# Reading a minibinder interface on a ChrR cupin-like protein

A tyrosine in a surface loop is the landmark of this site on the target, a bacterial ChrR cupin-like domain-containing protein. The binder is a 71-residue miniprotein. All structures and binding effects here are computed, and none is measured.

Target sequence: MTKPHKEFISLDMNEGWASPPGYPSSIQQKILASDIDEERKTGSRTRLLRFDPGAFTTAPFVHDHWEEVYLVSGDLTVGNDENGNGGEAFGAPTYACRPPAVYHGPFKSNEGCVLYEIHYYEDSVSKP

Starting binder: KFNIYMEGLDPKYRKYFAYYNREARDALVKEYGFKPNQHSPKQQEEIFEEMYRLMKEDGVPEEALKYLRGE

Folding the sequences together gives this model.
């Protein structure tokens, strides 16, 4: 499966949002382009991730693709406890690049935020 | 005492972490019903212990084992 070719398109920021698996309804993604296959560990995905004001997650995440994250707007706190307290706060612009299998989060946004994220699997992870 | 965030992970050792952490997570998801991508600190410890066990079983170089344990 391949990504569609799109030339400069207007984004409707009121449409196409859905919570990713394991996320509360207060955190939603809008997929811009994807050919990712989670079972085969192939492909890539470009998405926006949006936190409503006060939204938070309760446990760190891990995945087998690389992830690059750009905080486009708002604030993001990293390392809150399961009740949404504590952690280290960041404001836009902020950037993260994490290799496969690295735990990250949990995350919280006090005022709400939008993240631009790129996920990509390398072709294969050979037994070392 | 595993470094959960692995901030600044040396690329030299990244291949061991990427492969064995995935193998350990897949095994514990299958055997014990762990979520595939979200784990409590206690579950993370269990995953890292299994990862370490698999690495030792496969004869991974001691310097890589020490690095991943924070030694």
């Amino acid at each position: 499966m391949t990504k569609p070719h799109k030339e400069f398109i207007s984004l409707d920021m009121n449409e196409g949002w859905a919570s990713p698996p394991g996320y509360p309804s207060s955190i939603q993604q809008k997929i811009l382009a994807s050919d990712i296959d989670e079972e085969r560990k192939t492909g890539s995905r470009t998405r926006l991730l949006r936190f409503d004001p006060g939204a938070f997650t309760t446990a760190p995440f891990v995945h087998d693709h690389w992830e690059e994250v750009y905080l486009v707007s708002g604030d993001l706190t990293v390392g809150n406890d399961e009740n949404g307290n504590g952690g280290e706060a960041f404001g836009a612009p902020t950037y993260a690049c994490r290799p496969p299998a690295v735990y990250h989060g949990p995350f919280k946004s006090n005022e709400g935020c939008v993240l631009y994220e790129i996920h990509y699997y390398e072709d294969s992870v050979s037994k070392p | 005492k595993f470094n959960i965030y692995m901030e600044g992970l040396d690329p030299k050792y990244r291949k061991y972490f990427a492969y064995y952490n995935r193998e350990a997570r897949d095994a514990l998801v299958k055997e014990y019903g762990f979520k595939p991508n979200q784990h409590s600190p206690k579950q993370q410890e269990e995953i890292f212990e299994e990862m370490y066990r698999l690495m030792k079983e496969d004869g991974v170089p001691e310097e890589a084992l020490k690095y991943l344990r924070g030694e």

That tyrosine is target Tyr103, and the site also includes the loop from Ala59 to Asp64 and the C-terminal tail, Val125 to Pro128. Every mutation is in the binder. Each trial is compared with the template, the best design so far, which is initially the starting binder.

## The binder's connecting loop and its flanks

Trial 1: What does P41F do near the start of helix 2?

Result: It is predicted to be strongly deleterious. Binder Pro41 has no lasting target contact, yet the variant cannot be docked reliably. The contacts do not explain this; proline may help shape the turn into the helix.

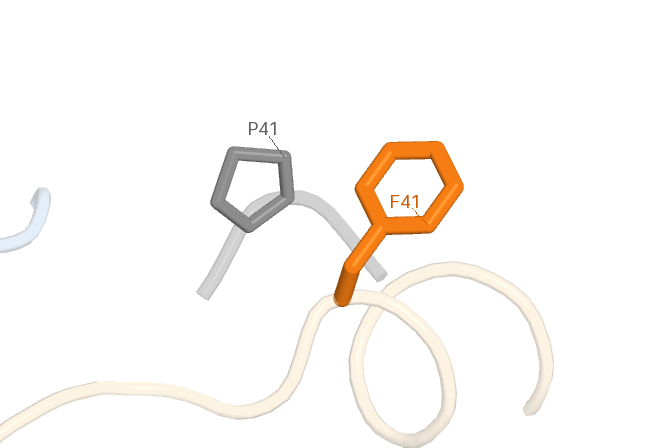
P41F overlaid on the template's pose, with the old side chain gray and the new one orange; target residues, blue in close-ups, are too distant to appear here. Each close-up shows one of several predicted models, with close polar atoms joined by dashes; the text goes by what most predictions agree on, which may be fewer bonds.

Trial 2: How does N37V fare in the connecting loop?

Result: It scores far below the template. Binder Asn37 forms a backbone-to-backbone hydrogen bond with target Val62, while the variant has no dependable binding mode. Valine has the same backbone atoms, but its branched side chain may disfavor the loop shape that aligns them.

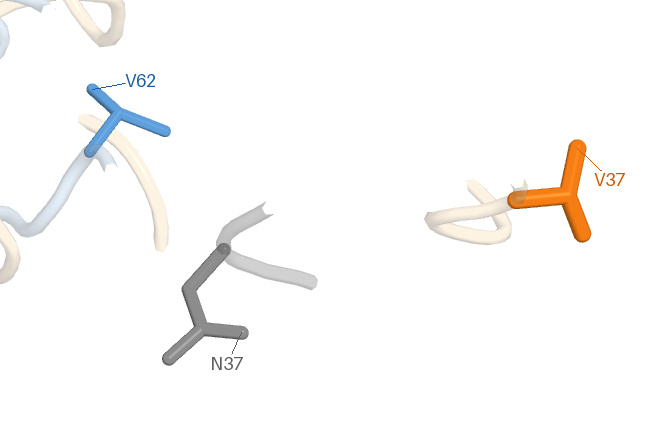
N37V overlaid on the template's pose, beside target Val62.

Trial 3: What follows from R25Q+N37L?

Result: Binding is predicted to weaken greatly. Binder Arg25, in helix 1, rests against target Val62 and forms a salt bridge with Asp64. Glutamine lacks that charge, and leucine alters the hydrogen-bonded loop position. The complex becomes uncertain, and either mutation could be responsible.

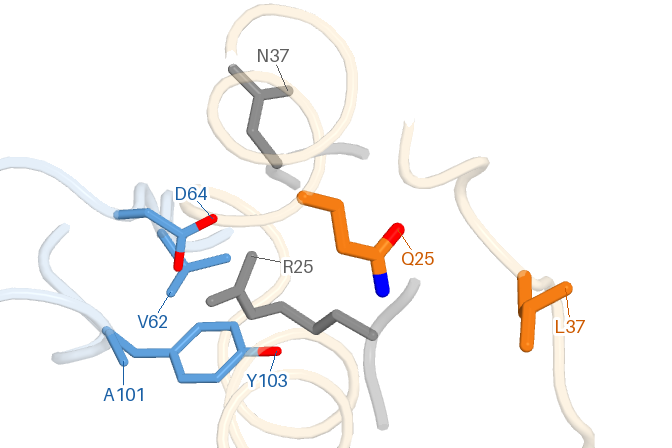
R25Q+N37L overlaid on the template's pose, with target Val62, Asp64, Ala101 and Tyr103.

## Helix 1 and the target's tail

Trial 4: What is the effect of Y16L+F17D?

Result: The pair is predicted to be highly deleterious. Binder Tyr16 lies against target Pro128, and binder Phe17 against target Ala101. Without these rings, no convincing pose emerges, perhaps because nonpolar contact shrinks and aspartate is costly to bury.

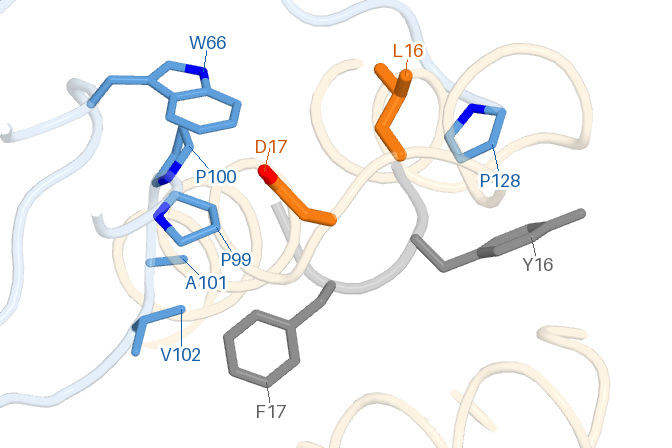
Y16L+F17D overlaid on the template's pose, near target Trp66, Pro99 to Val102, and Pro128.

Trial 5: How does Y16W+Y19G compare?

Result: It is predicted to bind much more weakly. Binder Tyr19 spans the target's tail from Val125 to Pro128, where binder Tyr16 joins it. The variant's placement is unresolved. Glycine removes a broad contact surface and may loosen the helix, though the larger tryptophan could also interfere.

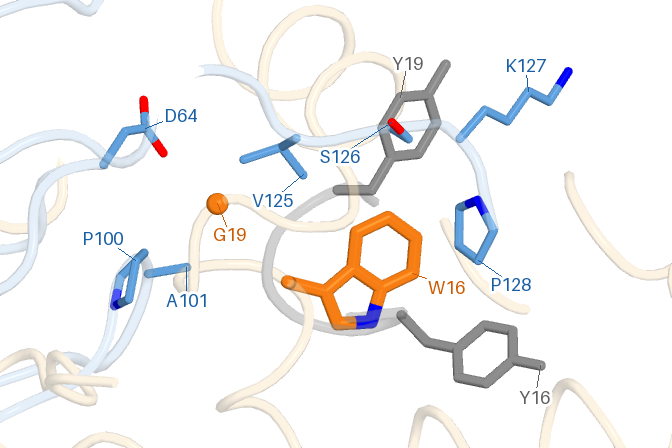
Y16W+Y19G overlaid on the template's pose, with target residues including Val125 to Pro128.

## Around target Tyr103 and Pro128

Trial 6: What happens with Q44I in helix 2?

Result: It is predicted to strengthen binding greatly. Binder Gln44 touches target Tyr103; isoleucine keeps that contact and also reaches target Pro60. A nonpolar side chain probably suits these two rings better than an amide does. Q44I is carried into the template.

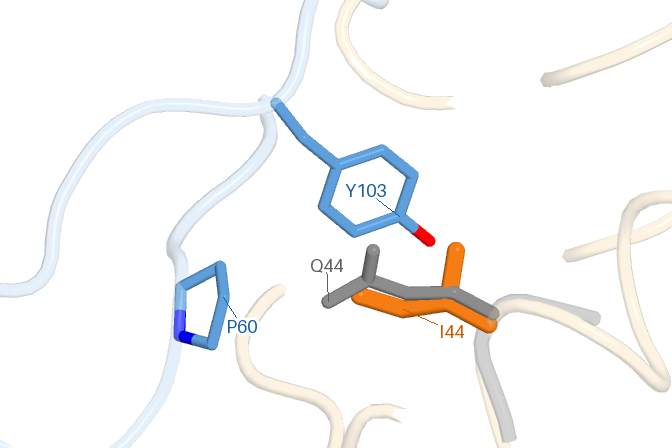
Q44I with target Pro60 and Tyr103.

Trial 7: Where does K15I+F48L rank?

Result: It scores far below the template. Binder Lys15 meets target Pro128, while binder Phe48, in helix 2, leans on target Tyr103. The variant cannot be positioned with confidence. Losing an aromatic partner for Tyr103 may matter, but the two mutations are not separated.

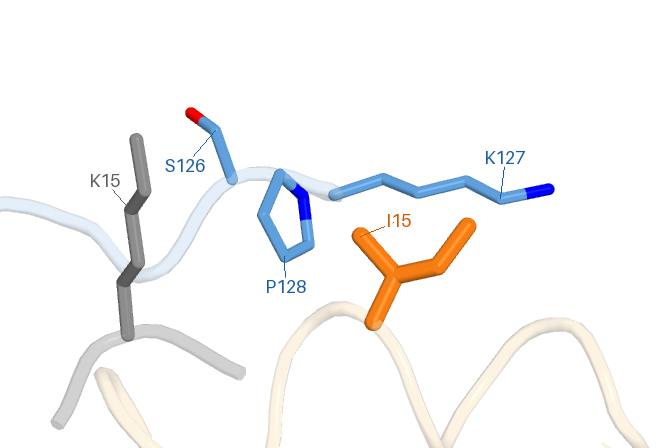
K15I overlaid on the template's pose, with target Ser126, Lys127 and Pro128.

Trial 8: What do the phenylalanines of Y5F+K15F do?

Result: Together they are predicted to weaken binding sharply. In the template, binder loop residue Tyr5 contacts target Pro60, and binder Lys15 contacts target Pro128. Aromatic rings often suit proline, so these contacts do not explain why the variant lacks a trustworthy pose.

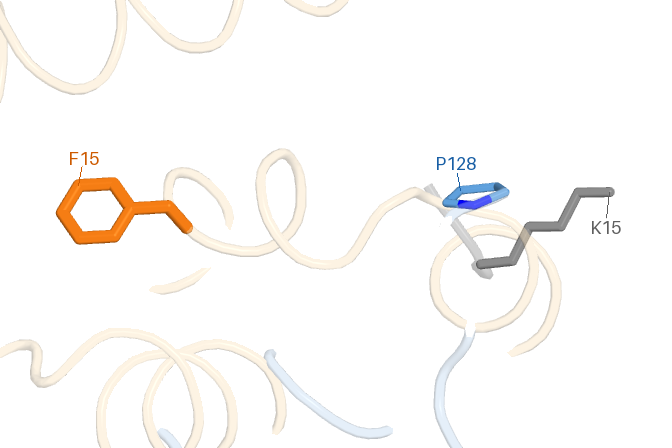
K15F overlaid on the template's pose, beside target Pro128.

Trial 9: What comes of N21Y+D58W, one mutation in each helix?

Result: The predicted effect is strongly deleterious. Binder Asn21 touches target Ala101; tyrosine also reaches Val62 and Tyr103, hydrogen-bonding to the latter. Binder Trp58 still touches target Lys127 but loses aspartate's salt bridge to it.

Binder Arg22 gains a salt bridge with target Asp64, while binder Arg25 leaves target Val62 and sits near the similarly charged Lys41. Crowding and poorer charge pairing may outweigh the added contacts.

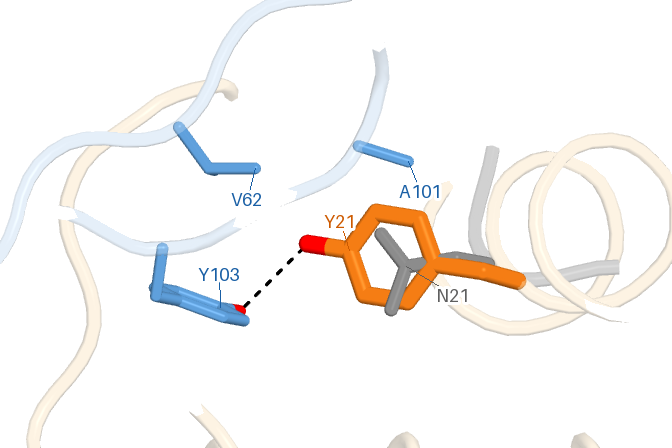
N21Y with target Val62, Ala101 and Tyr103.

## The binder's N-terminal loop and helix 1

Trial 10: How does Y5V+Y19Q affect binding?

Result: The variant is predicted to bind more weakly. Binder Val5 gives up target Pro60, and binder Gln19 does not hold the tail as tyrosine does. Binder Lys15 and Tyr20 also lose target Pro128. This suggests that Tyr19 helps seat the tail, although its role is not isolated.

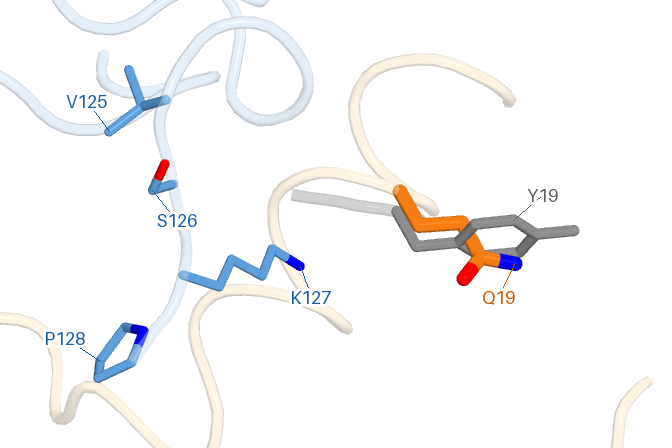
Y19Q with target Val125 to Pro128.

Trial 11: What does Y5M+R25K change?

Result: The pair is predicted to be beneficial. Binder Met5 only grazes target Tyr103, replacing tyrosine's contact with Pro60. Binder Lys25 preserves arginine's packing on target Val62 and salt bridge with Asp64, and binder Arg22 gains contact with target Lys41. The conserved charge probably makes lysine acceptable, but neither mutation can be credited alone. Both enter the template.

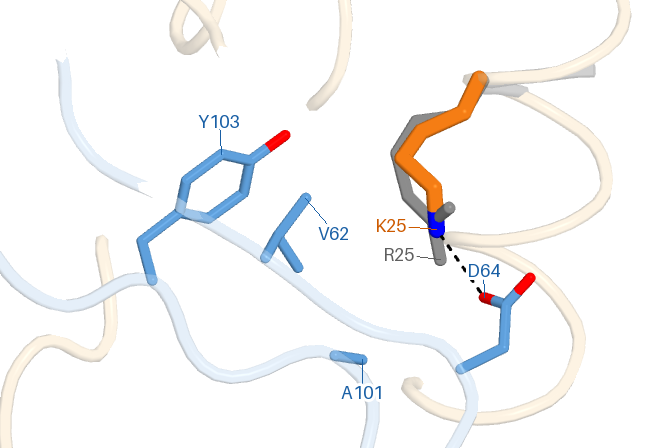
R25K with target Val62, Asp64, Ala101 and Tyr103.

Trial 12: How does M5E+K15I fare?

Result: It scores far below the template. Binder Glu5 loses methionine's faint contact with target Tyr103, whereas binder Ile15 retains lysine's contact with target Pro128. Binder Ile4 now touches target Tyr103, and binder Asp26 approaches target Asp64. Repulsion between these aspartates may contribute.

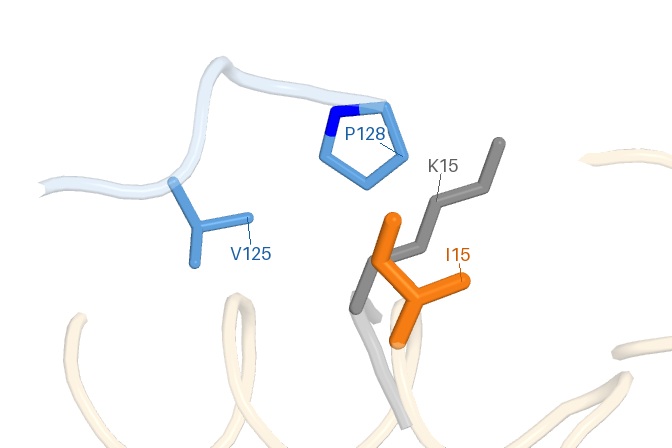
K15I with target Val125 and Pro128.

## Binder His39 and the middle of helix 1

Trial 13: What is the effect of H39V+I44Y?

Result: Much weaker binding is predicted. Binder His39 pairs its backbone with that of target Pro60, and both touches and hydrogen-bonds to Tyr103. Binder Ile44 contacts the same two residues. The variant has no reliable pose, possibly because valine lacks a hydrogen-bonding side chain or tyrosine overfills the space.

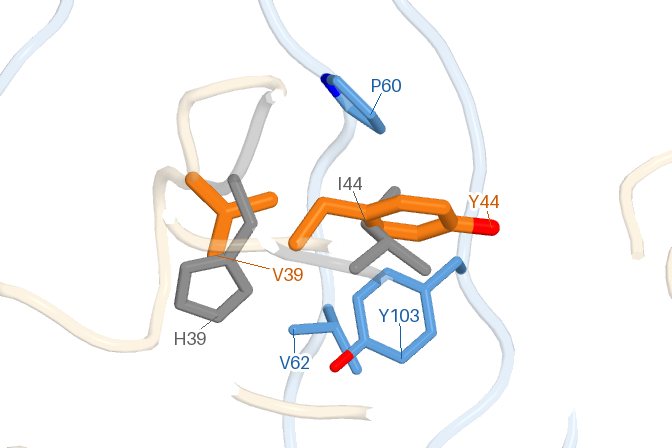
H39V+I44Y with target Pro60, Val62 and Tyr103.

Trial 14: What does A18Y do in helix 1?

Result: It is predicted to be highly deleterious. Binder Ala18 skims target Pro100, Ala101 and Val125, and tyrosine likewise only brushes Pro99, Pro100 and Val125. Binder Leu9 loses target Val102, and binder Arg14 loses target Trp66 and Pro99.

Binder Arg22 gains a hydrogen bond to the backbone of target Asp64, while binder Asp26 forms a salt bridge with target Lys41 but also nears Asp64. The ring seems to shift the helix at the expense of packing.

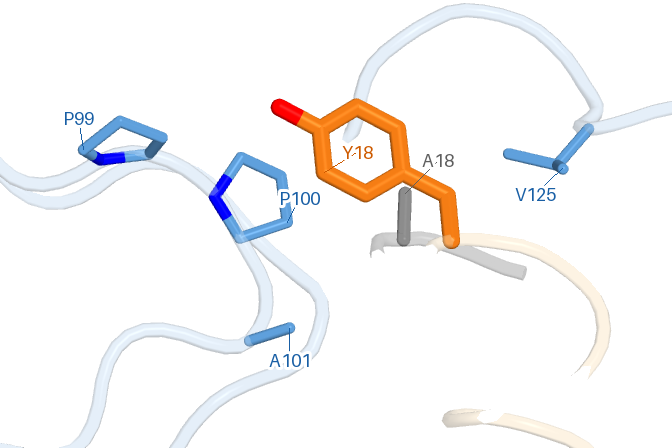
A18Y with target Pro99, Pro100, Ala101 and Val125.

Trial 15: Where does Y16V+H39F rank?

Result: It scores far below the template. Binder Phe39 keeps the backbone bond to target Pro60, but trades histidine's packing and hydrogen bond with Tyr103 for contact with Val62. Binder Val16 still touches target Pro128, which binder Lys15 and Tyr20 release.

Binder Asn21 picks up packing and a hydrogen bond with target Tyr103, and binder Asp26 nears target Asp64. The cost could arise at either mutated position.

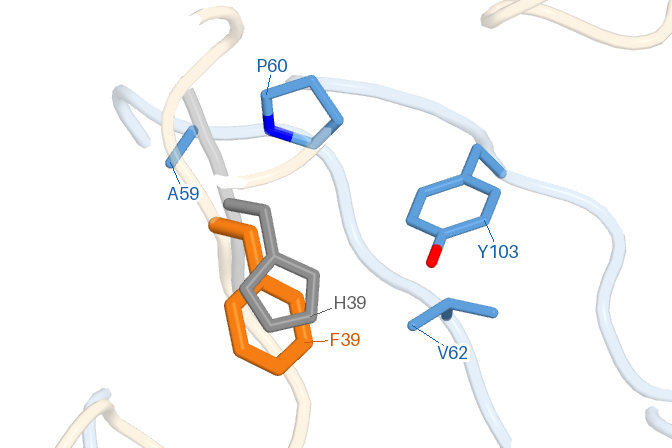
H39F with target Ala59, Pro60, Val62 and Tyr103.

Trial 16: What happens with N21W alone?

Result: It is predicted to weaken binding greatly. Where binder Asn21 touches target Ala101, tryptophan adds Val62, His63, Asp64 and Tyr103, with a hydrogen bond to Tyr103. Binder Arg22 gains a hydrogen bond to target Asp64's backbone but loses Val125.

Binder Lys25 leaves target Val62 and nears Lys41, while binder Asp26 nears target Asp64. As with tyrosine here, bulk appears to displace neighbors and bring like charges together.

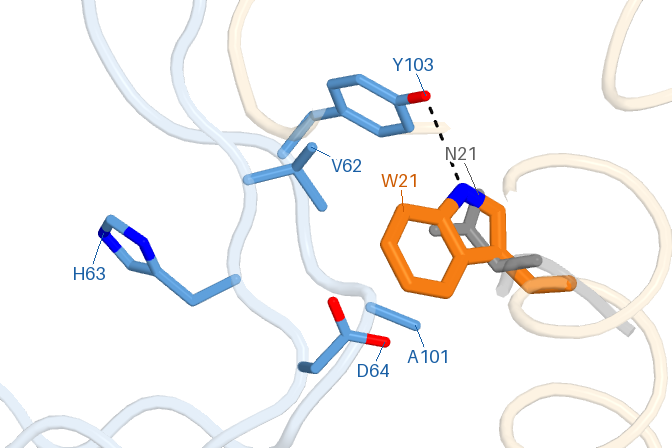
N21W with target Val62, His63, Asp64, Ala101 and Tyr103.

## The whole interface

The best design carries Y5M+R25K+Q44I. It scores far above the start, and its interface is predicted with confidence.

Final binder: KFNIMMEGLDPKYRKYFAYYNREAKDALVKEYGFKPNQHSPKQIEEIFEEMYRLMKEDGVPEEALKYLRGE

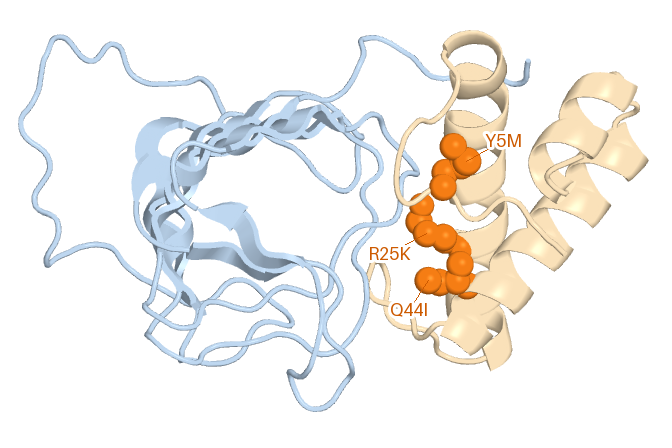
The final complex, target pale blue and binder pale orange, with the side chains of Y5M+R25K+Q44I as orange spheres.

At target Pro60 and Tyr103, the predictions favor a compact nonpolar side chain at binder position 44, the only gain traced to a single mutation. They also favor keeping the binder's hydrogen-bonding His39 and aromatic Phe48, a positive residue at 25 facing target Asp64, and binder Tyr16 and Tyr19 along the target's tail, though this evidence comes from paired mutations. Binder Asn37 and Pro41 are best retained, probably to shape the loop that pairs with the target's backbone.

The predictions disfavor large rings at binder positions 18 and 21, and arrangements that bring like charges near target Lys41 or Asp64. Extra contacts appear to offer little when they displace the packing around them.